The target was a Tautomerase cis-CaaD-like domain-containing protein from leotiomyceta.

Target sequence: MPRWLIQHSPNTLTPEEKSHLAQQITQAYVGFGLPAFYVQVHFIEQPAGTSFIGGEQHPNFVALTIYHLARTMTSDEQRQGFLKRIDAFLTPMFEPKGIDWEYFVTEAPRDLWKINGLAPPAAGSEEEKVWVRENRPVRF

Starting nanobody, numbered sequentially along the chain: EVQLVESGGGLVQPGRSLTLSCAASGFISDMSNMGWYRQAPGKQRELVAAIGDAYTMQADSVKGRFTISRDNAKNSIYLQMNSLRPEDTALYYCAAFMLYSMDDYWGQGTQVTVSS

Modelled complex:
Amino acid sequence: MPRWLIQHSPNTLTPEEKSHLAQQITQAYVGFGLPAFYVQVHFIEQPAGTSFIGGEQHPNFVALTIYHLARTMTSDEQRQGFLKRIDAFLTPMFEPKGIDWEYFVTEAPRDLWKINGLAPPAAGSEEEKVWVRENRPVRF
Amino acid sequence: EVQLVESGGGLVQPGRSLTLSCAASGFISDMSNMGWYRQAPGKQRELVAAIGDAYTMQADSVKGRFTISRDNAKNSIYLQMNSLRPEDTALYYCAAFMLYSMDDYWGQGTQVTVSS
Repeated sequence: MPRWLIQHSPNTLTPEEKSHLAQQITQAYVGFGLPAFYVQVHFIEQPAGTSFIGGEQHPNFVALTIYHLARTMTSDEQRQGFLKRIDAFLTPMFEPKGIDWEYFVTEAPRDLWKINGLAPPAAGSEEEKVWVRENRPVRF
Repeated sequence: EVQLVESGGGLVQPGRSLTLSCAASGFISDMSNMGWYRQAPGKQRELVAAIGDAYTMQADSVKGRFTISRDNAKNSIYLQMNSLRPEDTALYYCAAFMLYSMDDYWGQGTQVTVSS
């Protein structure tokens, strides 16, 4: 798990744009050594009239909540690097369309995390490398 | 300081194949997230293919035609491009970056032109 919840106004993102963004997000985490199946990207279209920014309806808004469990950032350099990377994914897609967007990252305790009833292996462990290679939860 | 050098671009006829190479120099213990990007005139740079330790990924537009591979001994990645189309005409970049680092590494690009 990284999990990205991407709530957006109606008709702000095409299926192709969603697929492209999900692939960029997944590639970034896989390159950091996570199994690809850890990466979840969920697009949640808000019905018209159900999203308010500053007390007013916004026809062109995207709100992203990013949850991390598998890895945590331990330095300012890592945090700034991550934010720079996220901006590089989002700005080219959203800014030309006049989309306003906001995101934040929250980190949760990894020991309160299960996949198909299994405790995910420790970060960097040989067991994690098996989960990377198989791209699925593996019982040992 | 990591340097990336692309090679293998050129002019080819539609339906033909090319192999692009990207050699990395310098220390890259954390550069498991490498990939190929391309930029056609007037378009934004887009991901073409990416490779990690045990996983590869290709853009939908090139799926089934392009294959990315890595040779860790040569510190290189490759892009095998088959069944080339005029739409594949672009400047192709090799890139490496870390999710949690401010450092981005890009090559200078190699031109691929597909035309009769």

All structures and outcomes below are computational predictions that have not been tested experimentally.

## A54S+S101L

The first mutant added a hydroxyl in CDR2 (A54S) and a branched hydrocarbon side chain in CDR3 (S101L). The starting nanobody could not be placed reliably on the target, so neither original residue had assignable contacts. Predicted affinity following A54S+S101L turned out lower. The mutant also lacked a dependable pose, leaving the loss unexplained.

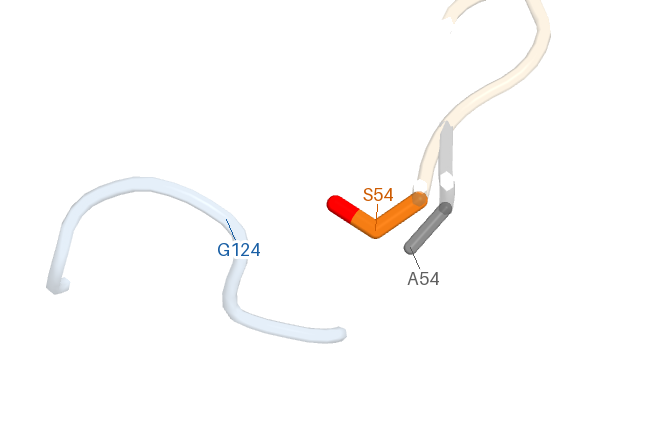
Binder mutation A54S near target G124, with the earlier binder overlaid on the new pose (old side chain gray, new one orange, target residues blue). The close-ups each come from a single predicted structure, whose polar contacts are dashed; some don't hold up in repeat predictions, and the text doesn't count them.

## D103N

D103N replaced a CDR3 aspartate of the starting design, whose partners were unknown, with its neutral amide. The model estimated that this diminished binding. No reliable interface emerged, but since the two side chains are similar in size, the negative charge may have mattered.

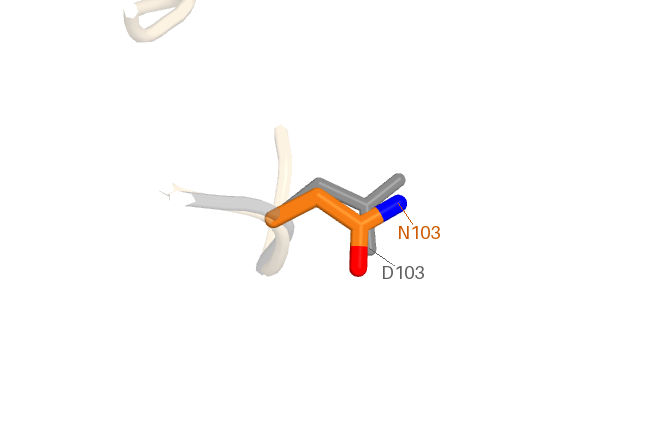
Binder mutation D103N, with no target residue near enough to be drawn.

## A54V+L99F

A54V+L99F enlarged two hydrophobic side chains, neither with defined contacts in the starting design. The pair was predicted to destabilize the complex. Placement remained uncertain, and the effect could not be assigned to either mutation.

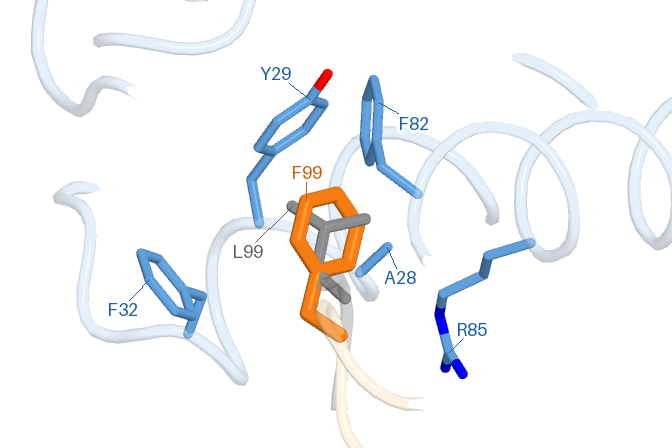
Binder mutation L99F among target A28, Y29, F32, F82 and R85.

## F97D

F97D exchanged an aromatic CDR3 residue, also without established partners, for a short acidic one. Computed affinity came out lower. There was no trustworthy pose to interpret, although losing a large nonpolar surface was a plausible cause.

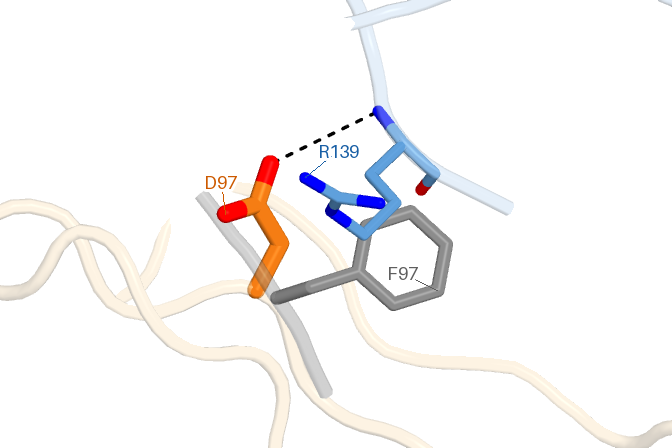
Binder mutation F97D near target R139, with the earlier binder overlaid on the new pose.

## Y100N

Y100N put a small amide in place of a CDR3 tyrosine whose contacts were undetermined. The model estimated that it weakened binding, so the starting design remained the current lead. The binding mode was again unresolved, and the result only suggested that a large ring was useful here.

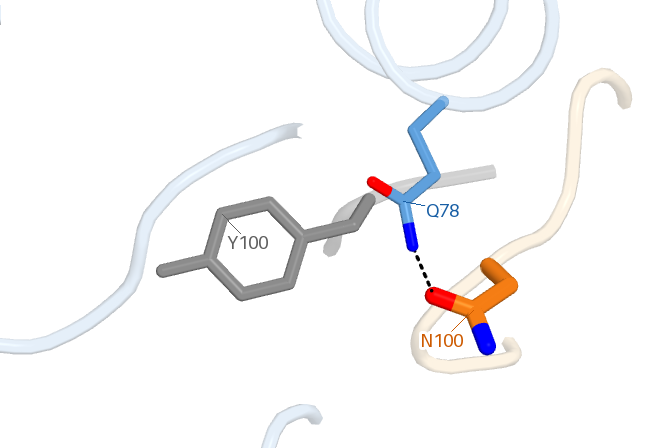
Binder mutation Y100N near target Q78, with the earlier binder overlaid on the new pose.

## A54D+M102G

A54D+M102G introduced a negative charge into CDR2 and removed a side chain from CDR3, at positions with no assignable contacts. The pair was predicted to stabilize the complex greatly, and this mutant became the current lead.

The nanobody now adopted a well-defined pose. Its D54 lay against target R133, and its G102 formed a main-chain hydrogen bond with the backbone of target G81. An acid suits a neighboring arginine, while glycine may have let the loop approach the target helix closely, but the two contributions were not separated.

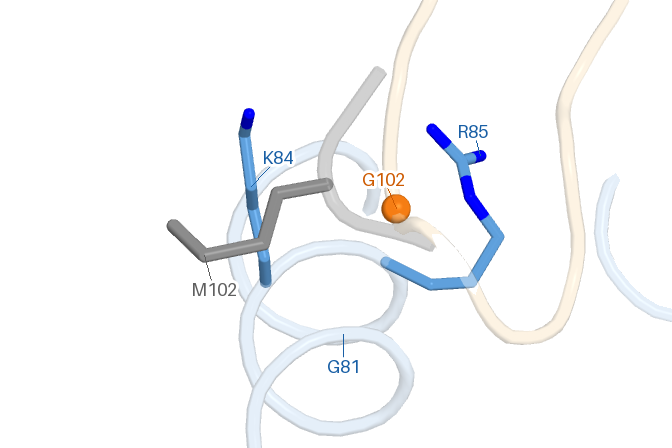
Binder mutation M102G beside target G81, K84 and R85, with the earlier binder overlaid on the new pose.

## N33D+G35F

N33D+G35F altered CDR1 of the current lead, where N33 rested against target G31 and G35 only grazed target Q27. Predicted affinity turned out far lower, and the defined pose was lost. A phenyl ring may not have fitted where glycine had been, or the new charge may have been poorly accommodated.

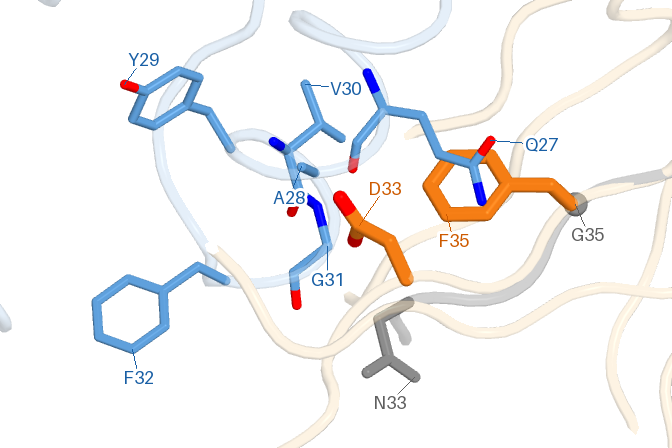
Binder mutations N33D+G35F overlaid on the earlier pose, beside target residues Q27 to F32.

## N33A+Q58Y

N33A+Q58Y shortened the CDR1 asparagine that met target G31 and placed a ring at a CDR2 position with no persistent target contact. The model estimated that this boosted binding, and both mutations were carried into the current lead.

Binder A33 sat against target Q27, whereas Y58 still had no consistent partner. A small nonpolar residue may have fitted the helix surface better, although an indirect contribution from Y58 could not be excluded.

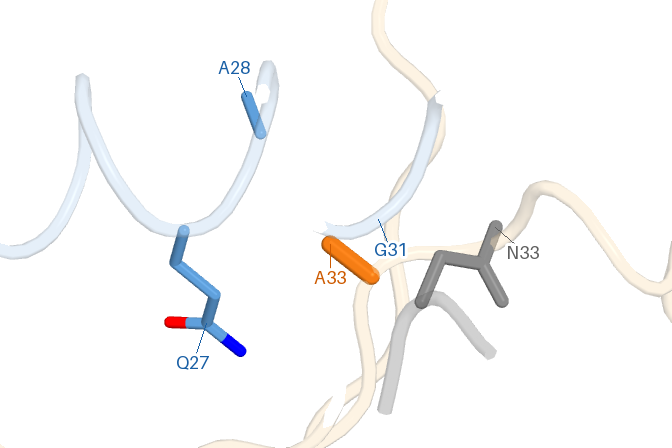
Binder mutation N33A beside target Q27, A28 and G31.

## G102A

G102A added a methyl group to a CDR3 glycine that, in the current lead, lightly brushed target G81, K84, R85 and A88. The mutation was predicted to destabilize the complex and was not kept.

A102 pressed against target K84, but binder F97 lost its packing with target A28 and F89. Even a methyl group apparently shifted the loop, trading hydrophobic contacts elsewhere for a local one. This agreed with the earlier gain in the mutant that lacked M102.

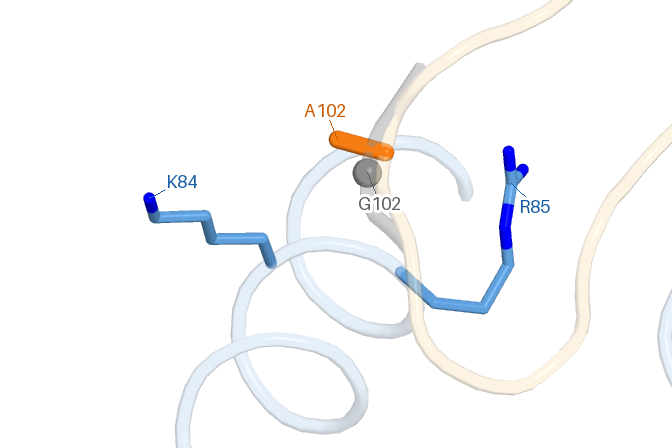
Binder mutation G102A beside target K84 and R85.

## S101W+D103E

S101W+D103E enlarged both neighbors of binder G102. S101 had shared a backbone-to-backbone hydrogen bond with target G81, and both S101 and D103 had made backbone hydrogen bonds to target R85. Modelled affinity came out much lower, and the nanobody could no longer be placed reliably. The bulky indole or the longer acid, or both, probably disturbed a turn that ran close to the helix.

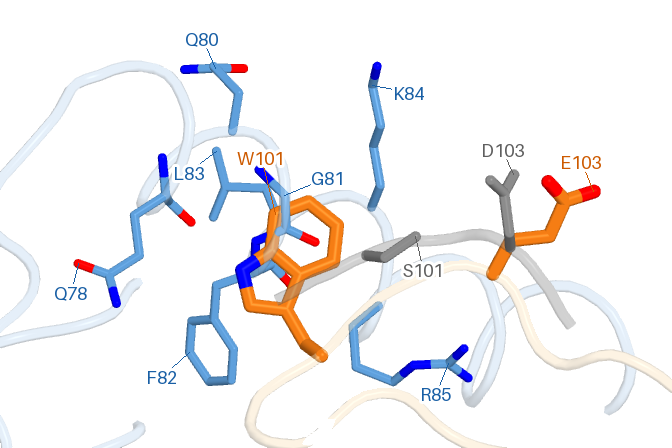
Binder mutations S101W+D103E overlaid on the earlier pose, beside target Q78 and Q80 to R85.

## L99Y

L99Y replaced the CDR3 leucine that nestled among target A28, Y29, F32 and F82. The model estimated that this sharply diminished binding, and no dependable pose remained. Tyrosine was probably too large for this mostly nonpolar pocket, and its hydroxyl would be costly to bury. The earlier mutant containing L99F was consistent with a size limit, though it carried a second mutation.

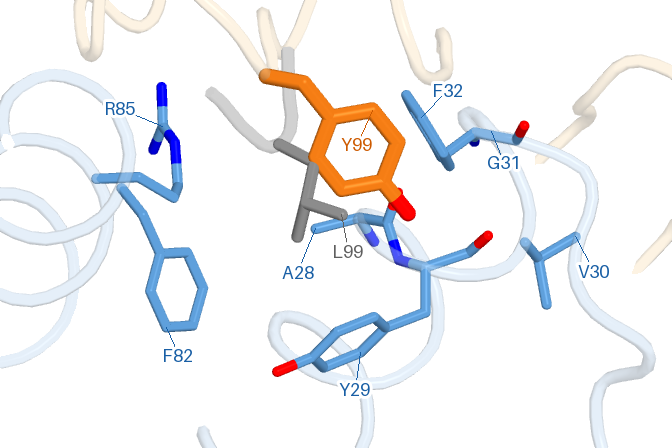
Binder mutation L99Y overlaid on the earlier pose, among target A28 to F32, F82 and R85.

## D54W+S101Y

D54W+S101Y put aromatic residues where binder D54 had met target R133 and binder S101 had hydrogen-bonded to target G81 and R85. The predicted outcome was a strongly destabilized complex, with no settled binding mode. Loss of the acid beside the arginine and crowding in CDR3 were both plausible causes. Every mutant that enlarged S101 had fared worse, but none changed it alone.

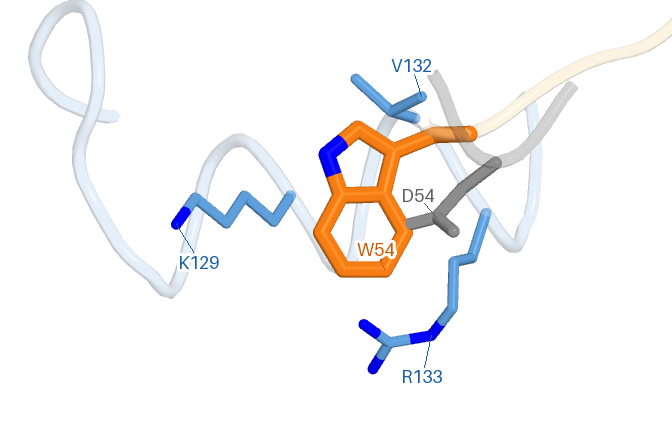
Binder mutation D54W near target K129, V132 and R133.

## D104S

D104S removed the CDR3 carboxylate that formed a salt bridge with target R85. Predicted affinity turned out far lower, and the pose became uncertain. A short, neutral serine cannot replace that charge pairing, which may also have positioned the arginine for its hydrogen bonds to the binder's backbone.

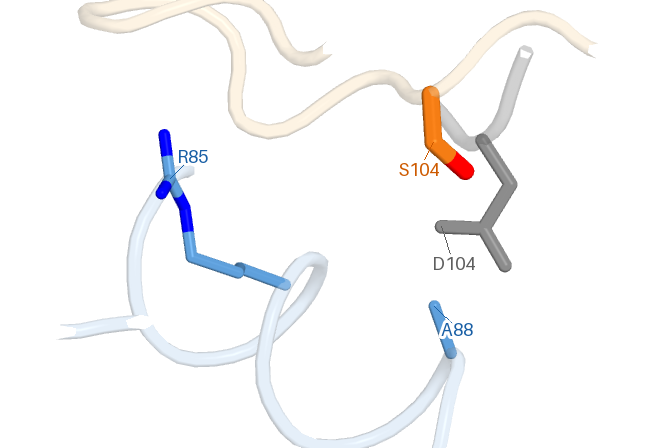
Binder mutation D104S beside target R85 and A88.

## Y100W

Y100W enlarged the CDR3 ring that lay against target F32, M73, Q78 and F82. The model estimated that it boosted binding, and this mutant became the current lead.

W100 kept those partners and also reached target H68. Elsewhere, binder A33 gained packing with target V30, binder Y55 met target T26, and binder Y58 formed a backbone hydrogen bond to target Q23. Binder F97 lost its contact with target A28, and binder S101 its hydrogen bond to target R85. The broader indole probably filled this largely hydrophobic site better, consistent with the earlier loss from Y100N, although the small rearrangement across the interface may also have helped.

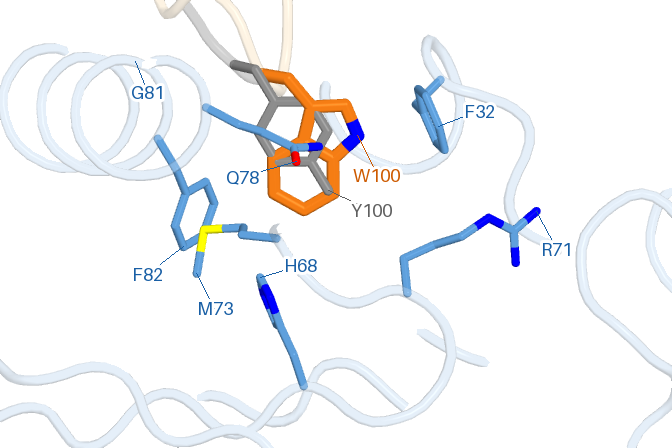
Binder mutation Y100W among target F32, H68, R71, M73, Q78, G81 and F82.

## G35A

G35A added a methyl group to the CDR1 glycine that made only glancing contact with target Q27. It was predicted to destabilize the complex severely and was not kept. No reliable pose remained. The faint original contact did not explain so large a loss, but a lack of room for any side chain would fit both this result and that of N33D+G35F.

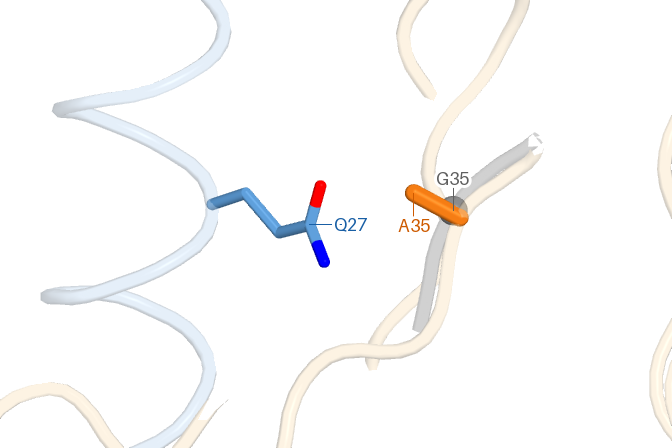
Binder mutation G35A overlaid on the earlier pose, beside target Q27.

## The resulting design and its interface

The best design overall was the Y100W mutant, which carried N33A+A54D+Q58Y+Y100W+M102G relative to the start. It had a well-defined modelled interface and was predicted to bind far better than the starting nanobody.

Final sequence: EVQLVESGGGLVQPGRSLTLSCAASGFISDMSAMGWYRQAPGKQRELVAAIGDDYTMYADSVKGRFTISRDNAKNSIYLQMNSLRPEDTALYYCAAFMLWSGDDYWGQGTQVTVSS

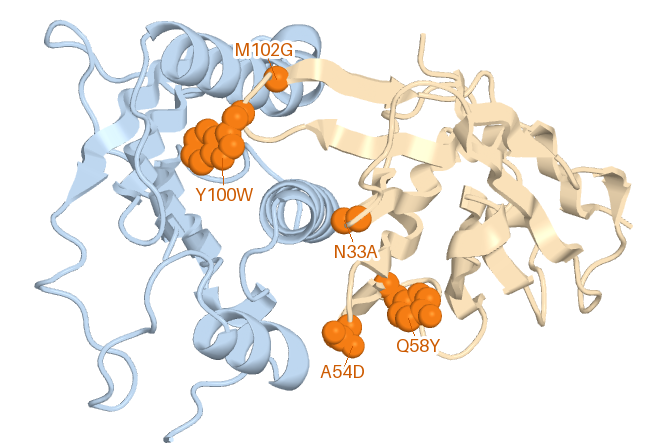
The final complex, with the target pale blue, the binder pale orange and side chains that differ from the start as orange spheres.

Several binder residues that were never varied supported this interface. In the framework, Y37 hydrogen-bonded to target Q27, Q44 to the backbone of target P92, and the L47 backbone to target H20. In CDR2, A50, Y55 and M57 lay along the target helix between Q23 and V30.

The predictions favored, above all, a CDR3 that combined fitted hydrophobic side chains with acidic ones. On the binder, this meant phenylalanine at 97 against target Q24, Q27, R85 and F89, leucine at 99 in the pocket lined by target F32 and F82, and tryptophan at 100 extending toward target H68 and M73. Aspartates were favored at binder positions 103 and 104, where they formed salt bridges with target K84 and R85, respectively.

The predictions also favored glycine at binder positions 35 and 102, the latter hydrogen-bonding through its backbone to target G81 and R85. Alanine at 33, aspartate at 54 and serine at 101 were preferred too, though only on the evidence of paired mutations. The changes to avoid in the binder were adding a side chain at either glycine, replacing L99 with a larger aromatic residue, exchanging the rings at 97 or 100 for small polar groups, and neutralizing D103 or D104.